The binder covers a patch of the ChrB C-terminal domain-containing protein from Pseudomonadota where helices, loops and part of a strand meet. Charged side chains lie there among hydrophobic ones and exposed backbone.

Target sequence: MLSPGEPQAVDGAIALLDRASYQARTWATRRHLWVDRAASAWLIKRFIDPQASFLWLDSPADCPADALGFDFDLATFTHIGDRVMFEVLRASFGVGNDKGLMGLGAMVHALDVGGSFVPEAAGFEAMLGGVRQRVADDDHLMREIGAVLDSLYLHFSGESQPARGKNKEIT

Starting design, a minibinder of 80 residues: SLEELKRELEERIEFFINFGRRRYGNEFDEEEFKELARKGDYEGMIKFAEEFKKEYPDDGEKPAKRLIRLLEAYIKALSQ

All structures and binding effects described here are predicted by computation, and none has been measured. Each mutant is built from the best design so far, called the current lead, and compared with it. Edits always refer to the binder.

Problem: What does K65E, in the binder's fourth helix, do to the starting design?

Solution: K65E is predicted to be harmful, and the starting design remains the current lead. The binder's Lys65 forms a salt bridge with the target's Asp73, while the mutant has no reliable binding pose. The binder's Glu61 already lies near that aspartate, so another negative charge probably adds repulsion where there was attraction.

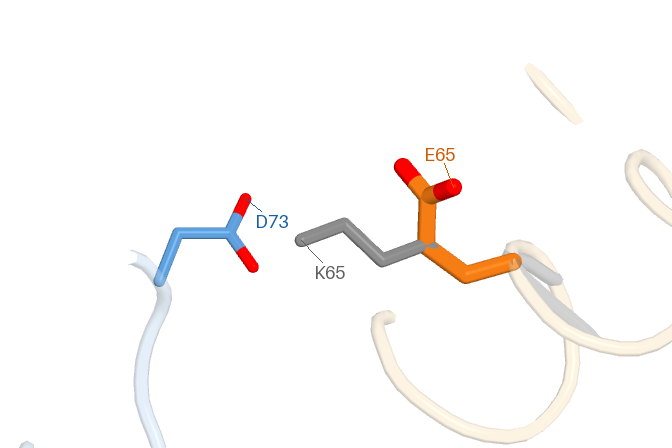
K65E overlaid on the earlier pose beside the target's Asp73, with the old side chain gray, the new one orange and target residues blue. The close-ups each come from a single predicted structure, whose polar contacts are dashed; the text counts only contacts that most of the models share.

Problem: How does F19Y/P63S, in the first and fourth helices, fare?

Solution: Predicted affinity rises, and this mutant becomes the current lead. The binder's Phe19 only grazes the target's Leu111, and Tyr19 grazes both Leu111 and Trp34. Neither proline nor serine at binder position 63 makes a steady contact here. Removing a proline may ease the helix, but the contacts do not explain the gain, and neither edit can be credited alone.

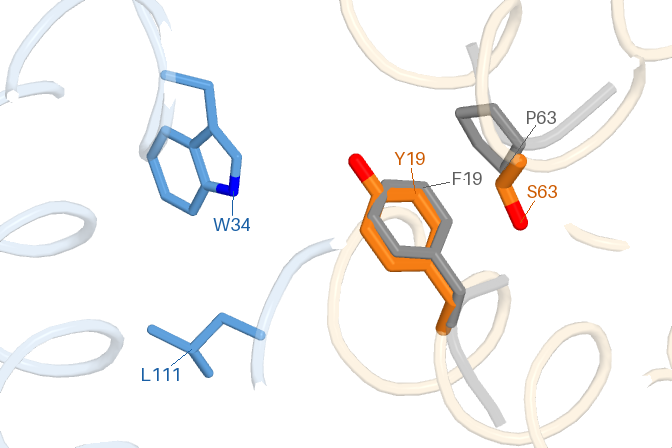
F19Y/P63S with the target's Trp34 and Leu111.

Problem: What follows from P57Q, in the loop before the fourth helix?

Solution: The edit is predicted to be harmful and is dropped. Proline and glutamine both just brush the target's Arg30. Elsewhere, the binder's Asp58 stops packing against that arginine and its Arg66 against the target's Val113, although its Lys62 gains packing on the target's Asp71. Proline's rigid ring may help hold the loop in place.

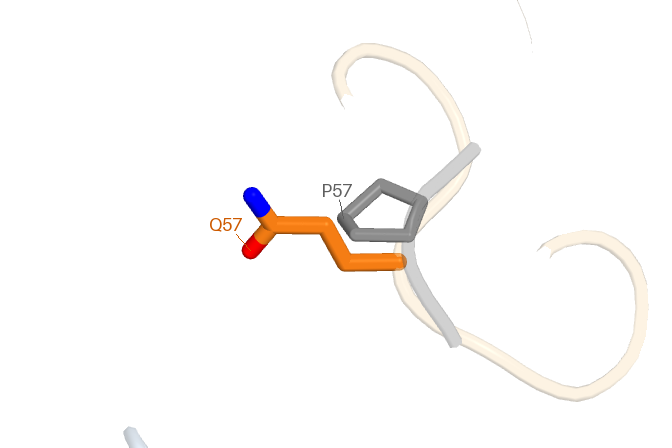
P57Q, with no target residue close enough to draw.

Problem: What is the effect of F15K/D58E/D59I, spanning the first helix and the loop?

Solution: Predicted affinity falls sharply, so the current lead stays. In the lead, Phe15 rests on the target's Asp112, Val113 and Gly114, Asp58 packs against the target's Arg30, and Asp59 pairs with the target's Arg37 and Arg132. The mutant cannot be placed with confidence. Losing the aromatic ring or the loop's salt bridges could each contribute.

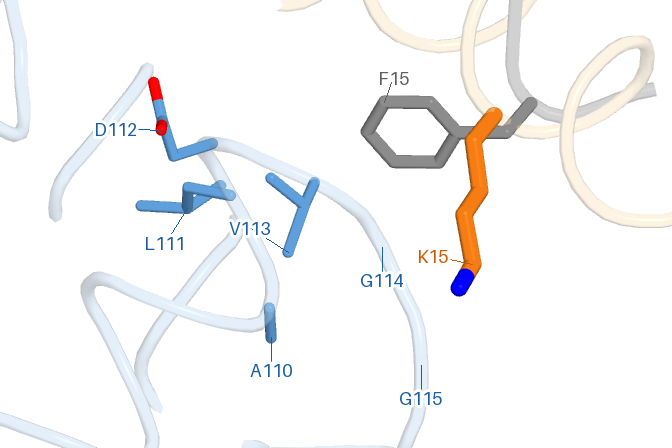
F15K beside the target's stretch from Ala110 to Gly115.

Problem: How does R12S/D59E/K62R, which edits the first helix, loop and fourth helix, compare?

Solution: It is predicted to be very harmful and is discarded. The binder's Arg12 hydrogen-bonds to the backbone of the target's Val113, Asp59 pairs with the target's Arg37 and Arg132, and Lys62 bridges to the target's Asp36, Asp71 and Asp112. No dependable pose emerges for the mutant. Serine may be too short, or the larger charged side chains may fit poorly despite keeping their charges.

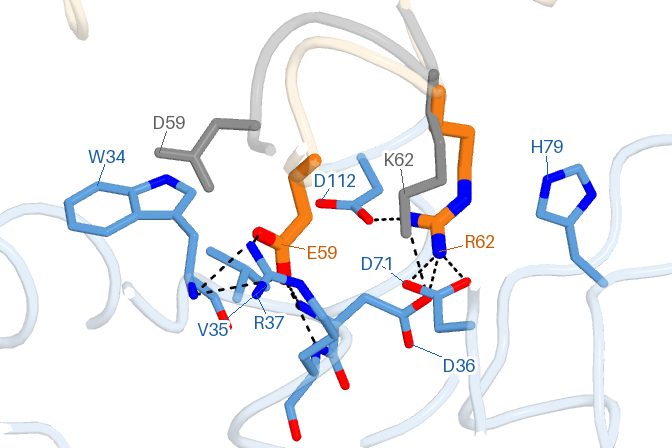
D59E/K62R among target residues including Asp36, Arg37, Asp71 and Asp112.

Problem: What happens with F15Y/R69L, in the first and fourth helices?

Solution: A large fall in predicted affinity leaves the current lead in place. The binder's Phe15 lies against the target's Asp112 to Gly114, and its Arg69 forms a salt bridge with the target's Asp82. The mutant's pose is uncertain. Leucine cannot make that bridge, and tyrosine's hydroxyl may be awkward to accommodate, but the effects cannot be separated.

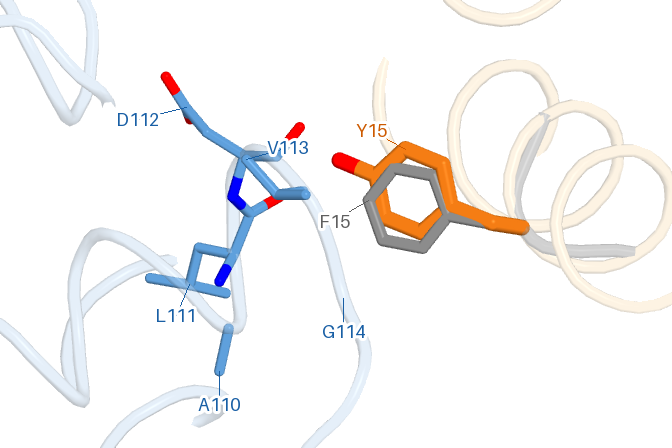
F15Y overlaid on the earlier pose, beside the target's Ala110 to Gly114.

Problem: What does F15L/D58E, in the first helix and the loop, do?

Solution: Predicted affinity falls, and the edits are not kept. Where the binder's Phe15 covers the target's Asp112, Val113 and Gly114, leucine packs only on Gly114. At binder position 58, glutamate trades packing on the target's Arg30 for packing and a hydrogen bond with His32. Reduced coverage by leucine is a plausible cause, though the loop edit may also matter.

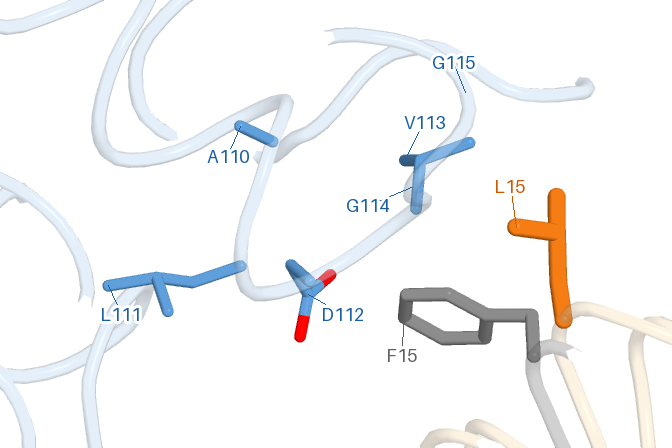
F15L beside the target's Ala110 to Gly115.

Problem: What comes of R12Q, in the first helix?

Solution: R12Q is predicted to be helpful and joins the current lead. Glutamine keeps arginine's hydrogen bond to the backbone of the target's Val113, though not its packing there. The binder's Lys62 gains packing on the target's Asp36 and Val84, while its Lys65 loses the bridge to the target's Asp73. A neutral donor seems sufficient at binder position 12, but the source of the gain is unclear.

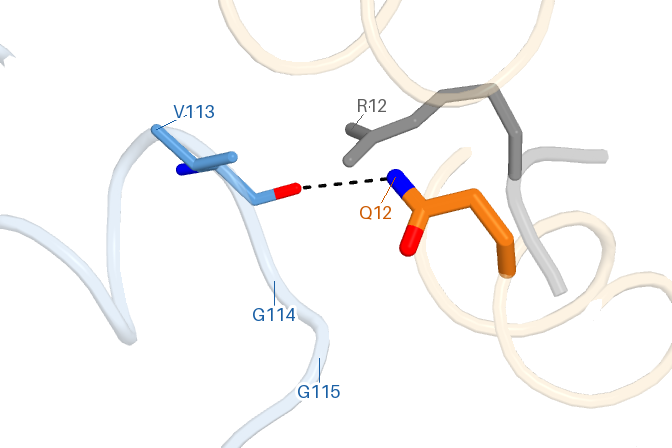
R12Q with the target's Val113, Gly114 and Gly115.

Problem: How does Q12I/Y19F/R69L, in the first and fourth helices, turn out?

Solution: This mutant is predicted to be strongly harmful and is set aside. It has no trustworthy pose. Isoleucine cannot replace the side-chain hydrogen bond from the binder's Gln12 to the target's Val113, nor leucine the bridge from its Arg69 to the target's Asp82. Either loss could matter, as could changing the binder's Tyr19, which lightly touches the target's Trp34, Leu111 and Asp112.

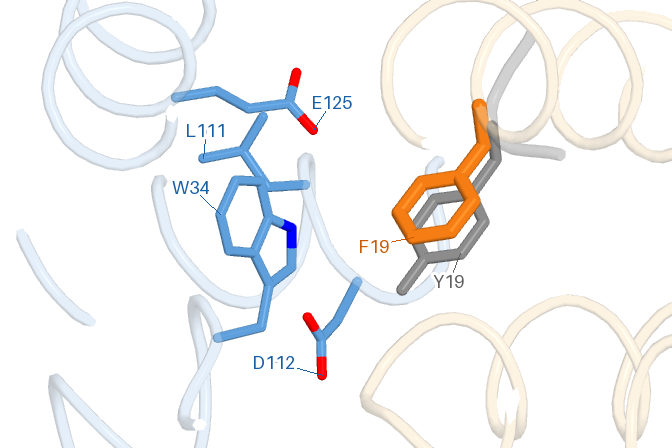
Y19F with the target's Trp34, Leu111, Asp112 and Glu125.

Problem: What is the effect of K54R, in the third helix?

Solution: It is predicted to be harmless but no improvement, so the current lead is unchanged. Neither side chain makes steady contact with the target, and the charge is preserved, which probably explains the indifference.

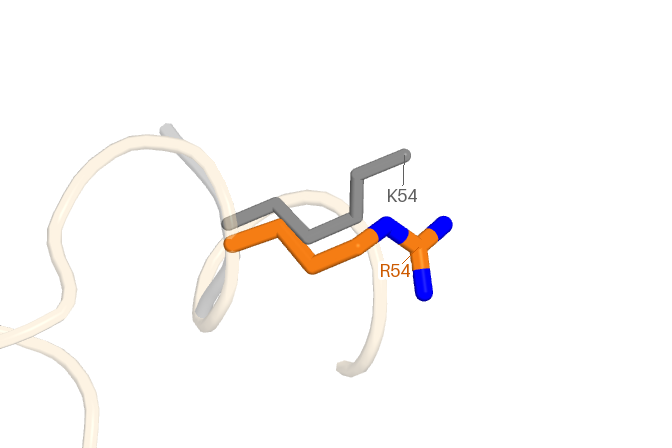
K54R, with no target residue near enough to draw.

Problem: How does the design respond to Y19K, in the first helix?

Solution: Predicted affinity stays about level, and the current lead keeps tyrosine. Lysine replaces the ring's glancing contacts with a hydrogen bond to the backbone of the target's Leu111. The binder's Asp58 also gains a salt bridge with the target's Arg30, while its Lys62 loses packing on the target's Asp36. New polar contacts need not bring a net gain.

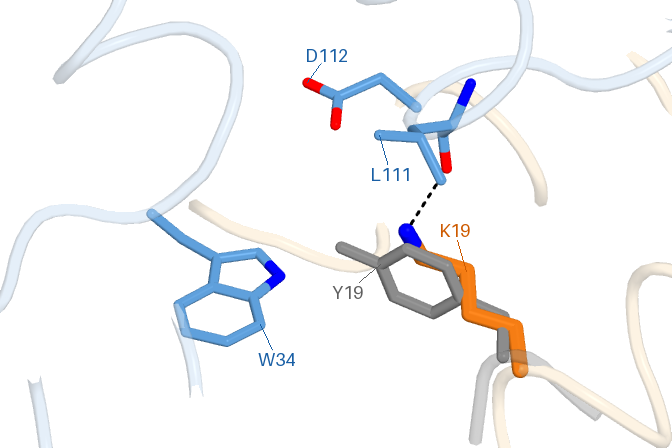
Y19K with the target's Trp34, Leu111 and Asp112.

Problem: What does E55K/E61K/K65E, in the third and fourth helices, do?

Solution: Predicted affinity rises, making this the current lead. Binder position 55 has no steady contact before or after. The binder's Glu61 hydrogen-bonds to the target's His79, whereas Lys61 packs on that histidine and forms a salt bridge with the target's Asp73. The binder's Glu65 keeps lysine's hydrogen bond to His79 but loses one to the backbone of the target's Gly81.

K65E alone was predicted to harm the starting design, where it put a second glutamate near the target's Asp73. Here the charges are swapped, which may be why it is accommodated, although no edit's share is isolated.

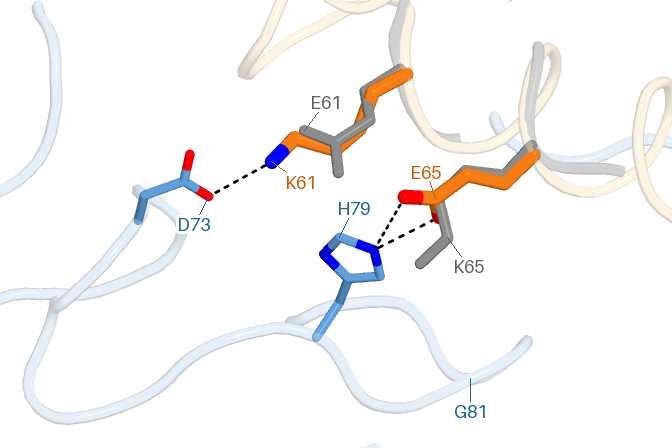
E61K/K65E with the target's Asp73, His79 and Gly81.

Problem: What follows from Y19R/D59N/K62Q, across the first helix, loop and fourth helix?

Solution: Predicted affinity drops steeply, and the mutant is not carried forward. The binder's Arg19 gains a salt bridge with the target's Asp112. However, Asn59 only skims the target's Arg37, with which Asp59 was paired. The binder's Gln62 still packs on the target's His79 and Val84 and bonds to the backbone of Arg83, but lacks lysine's bridges to Asp36 and Asp71. The lost charge pairs probably outweigh the new contacts.

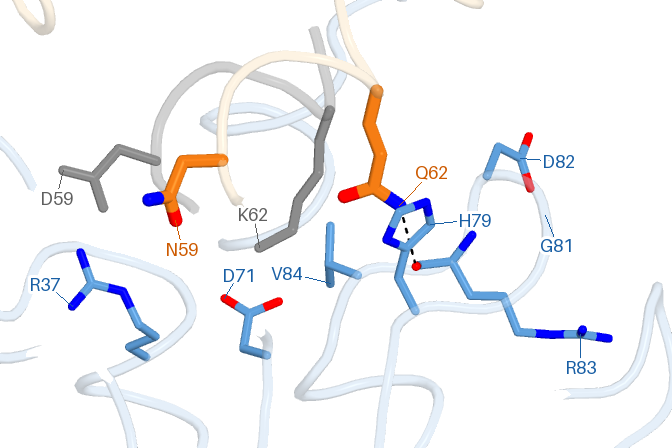
D59N/K62Q among target residues including Arg37, Asp71, His79, Arg83 and Val84.

Problem: How does Y19W/D58L, in the first helix and the loop, fare?

Solution: The pair is predicted to be very harmful, so the current lead stands. The binder's Trp19 hydrogen-bonds to the backbone of the target's Leu111. Its Leu58 still packs on the target's Arg30, but loses aspartate's salt bridge there and its packing on Arg37. A hydrophobic residue may suit these arginines poorly, though tryptophan's bulk could also contribute.

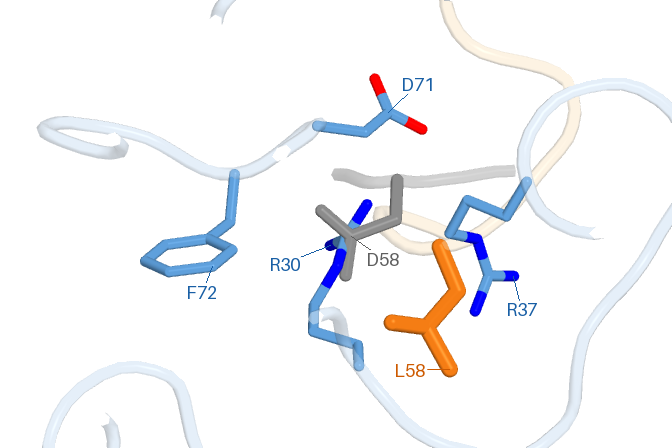
D58L with the target's Arg30, Arg37, Asp71 and Phe72.

Problem: What happens with F15I/K62N/R69Y, in the first and fourth helices?

Solution: Predicted affinity falls a long way, and none of the edits is kept. No convincing pose is found. The mutant removes the binder's Phe15 ring from the target's Asp112 to Gly114, along with the charges that pair Lys62 with the target's Asp36 and Asp71, and Arg69 with the target's Asp82. Any of these losses could be responsible.

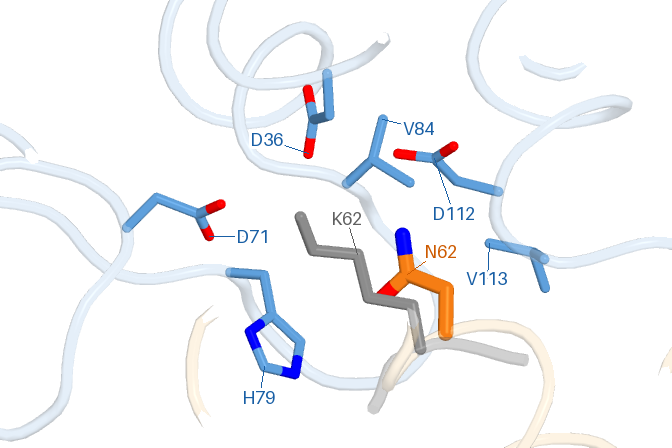
K62N overlaid on the earlier pose, among target residues including Asp36, Asp71 and Asp112.

Problem: What comes of I75M, in the fourth helix?

Solution: I75M is predicted to be harmless, with no clear gain, and is left out. Neither residue steadily touches the target, and one hydrophobic side chain presumably stands in for the other.

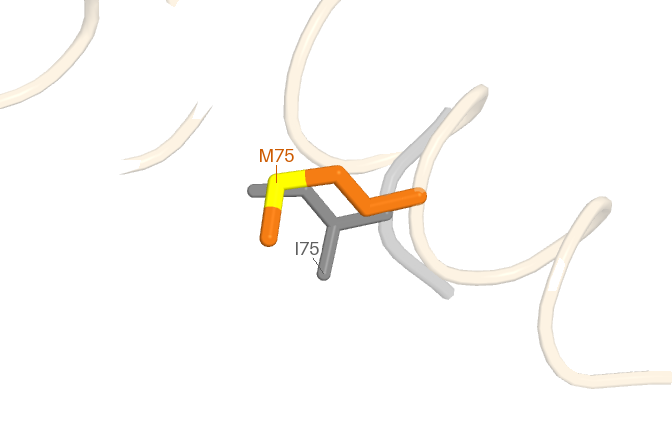
I75M, with no target residue within drawing range.

Problem: What does F15L, in the first helix, do on its own?

Solution: It is predicted to be severely harmful, and the current lead keeps phenylalanine. The ring packs against the target's Asp112, Val113 and Gly114, whereas leucine only brushes this region. The binder's Lys61 also loses its hold on the target's Asp73 and His79, even as its Tyr19 gains contacts with the target's Trp34 and Asp112. This single edit suggests that the broad, flat ring helps seat the whole binder.

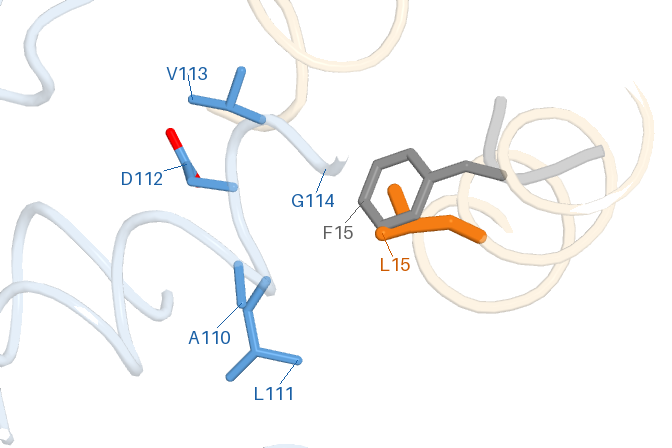
F15L beside the target's Ala110 to Gly114.

The best design carries R12Q/F19Y/E55K/E61K/P63S/K65E. It is predicted to bind far better than the starting design, and its interface is modelled with confidence.

Final sequence: SLEELKRELEEQIEFFINYGRRRYGNEFDEEEFKELARKGDYEGMIKFAEEFKKKYPDDGKKSAERLIRLLEAYIKALSQ

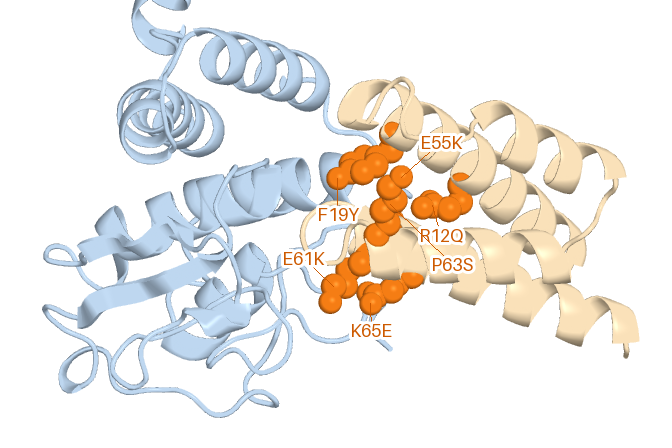
The final complex, with the target pale blue, the binder pale orange and side chains that differ from the start as orange spheres.

Against the target's Asp112 to Gly114, the predictions favor phenylalanine at binder position 15 and a neutral hydrogen-bond donor, glutamine, at 12. The binder's Ser63 and Arg66 also rest on this stretch in the final model.

The target's acidic residues call for positive partners: the binder's Lys61 for Asp73, Lys62 for Asp36 and Asp71, Arg69 for Asp82, and the untested Arg22 for Glu125. The target's Arg30 and Arg37 are met by the binder's Asp58 and Asp59, with proline preferred just before them. Support for binder positions 58, 59, 62 and 69 comes only from combined edits. Binder position 19 accepts tyrosine or lysine, and 54 and 75 tolerate the conservative changes tried.

The predictions argue against replacing the binder's Phe15, stripping charges from its salt bridges, or placing glutamates at both 61 and 65 near the target's Asp73.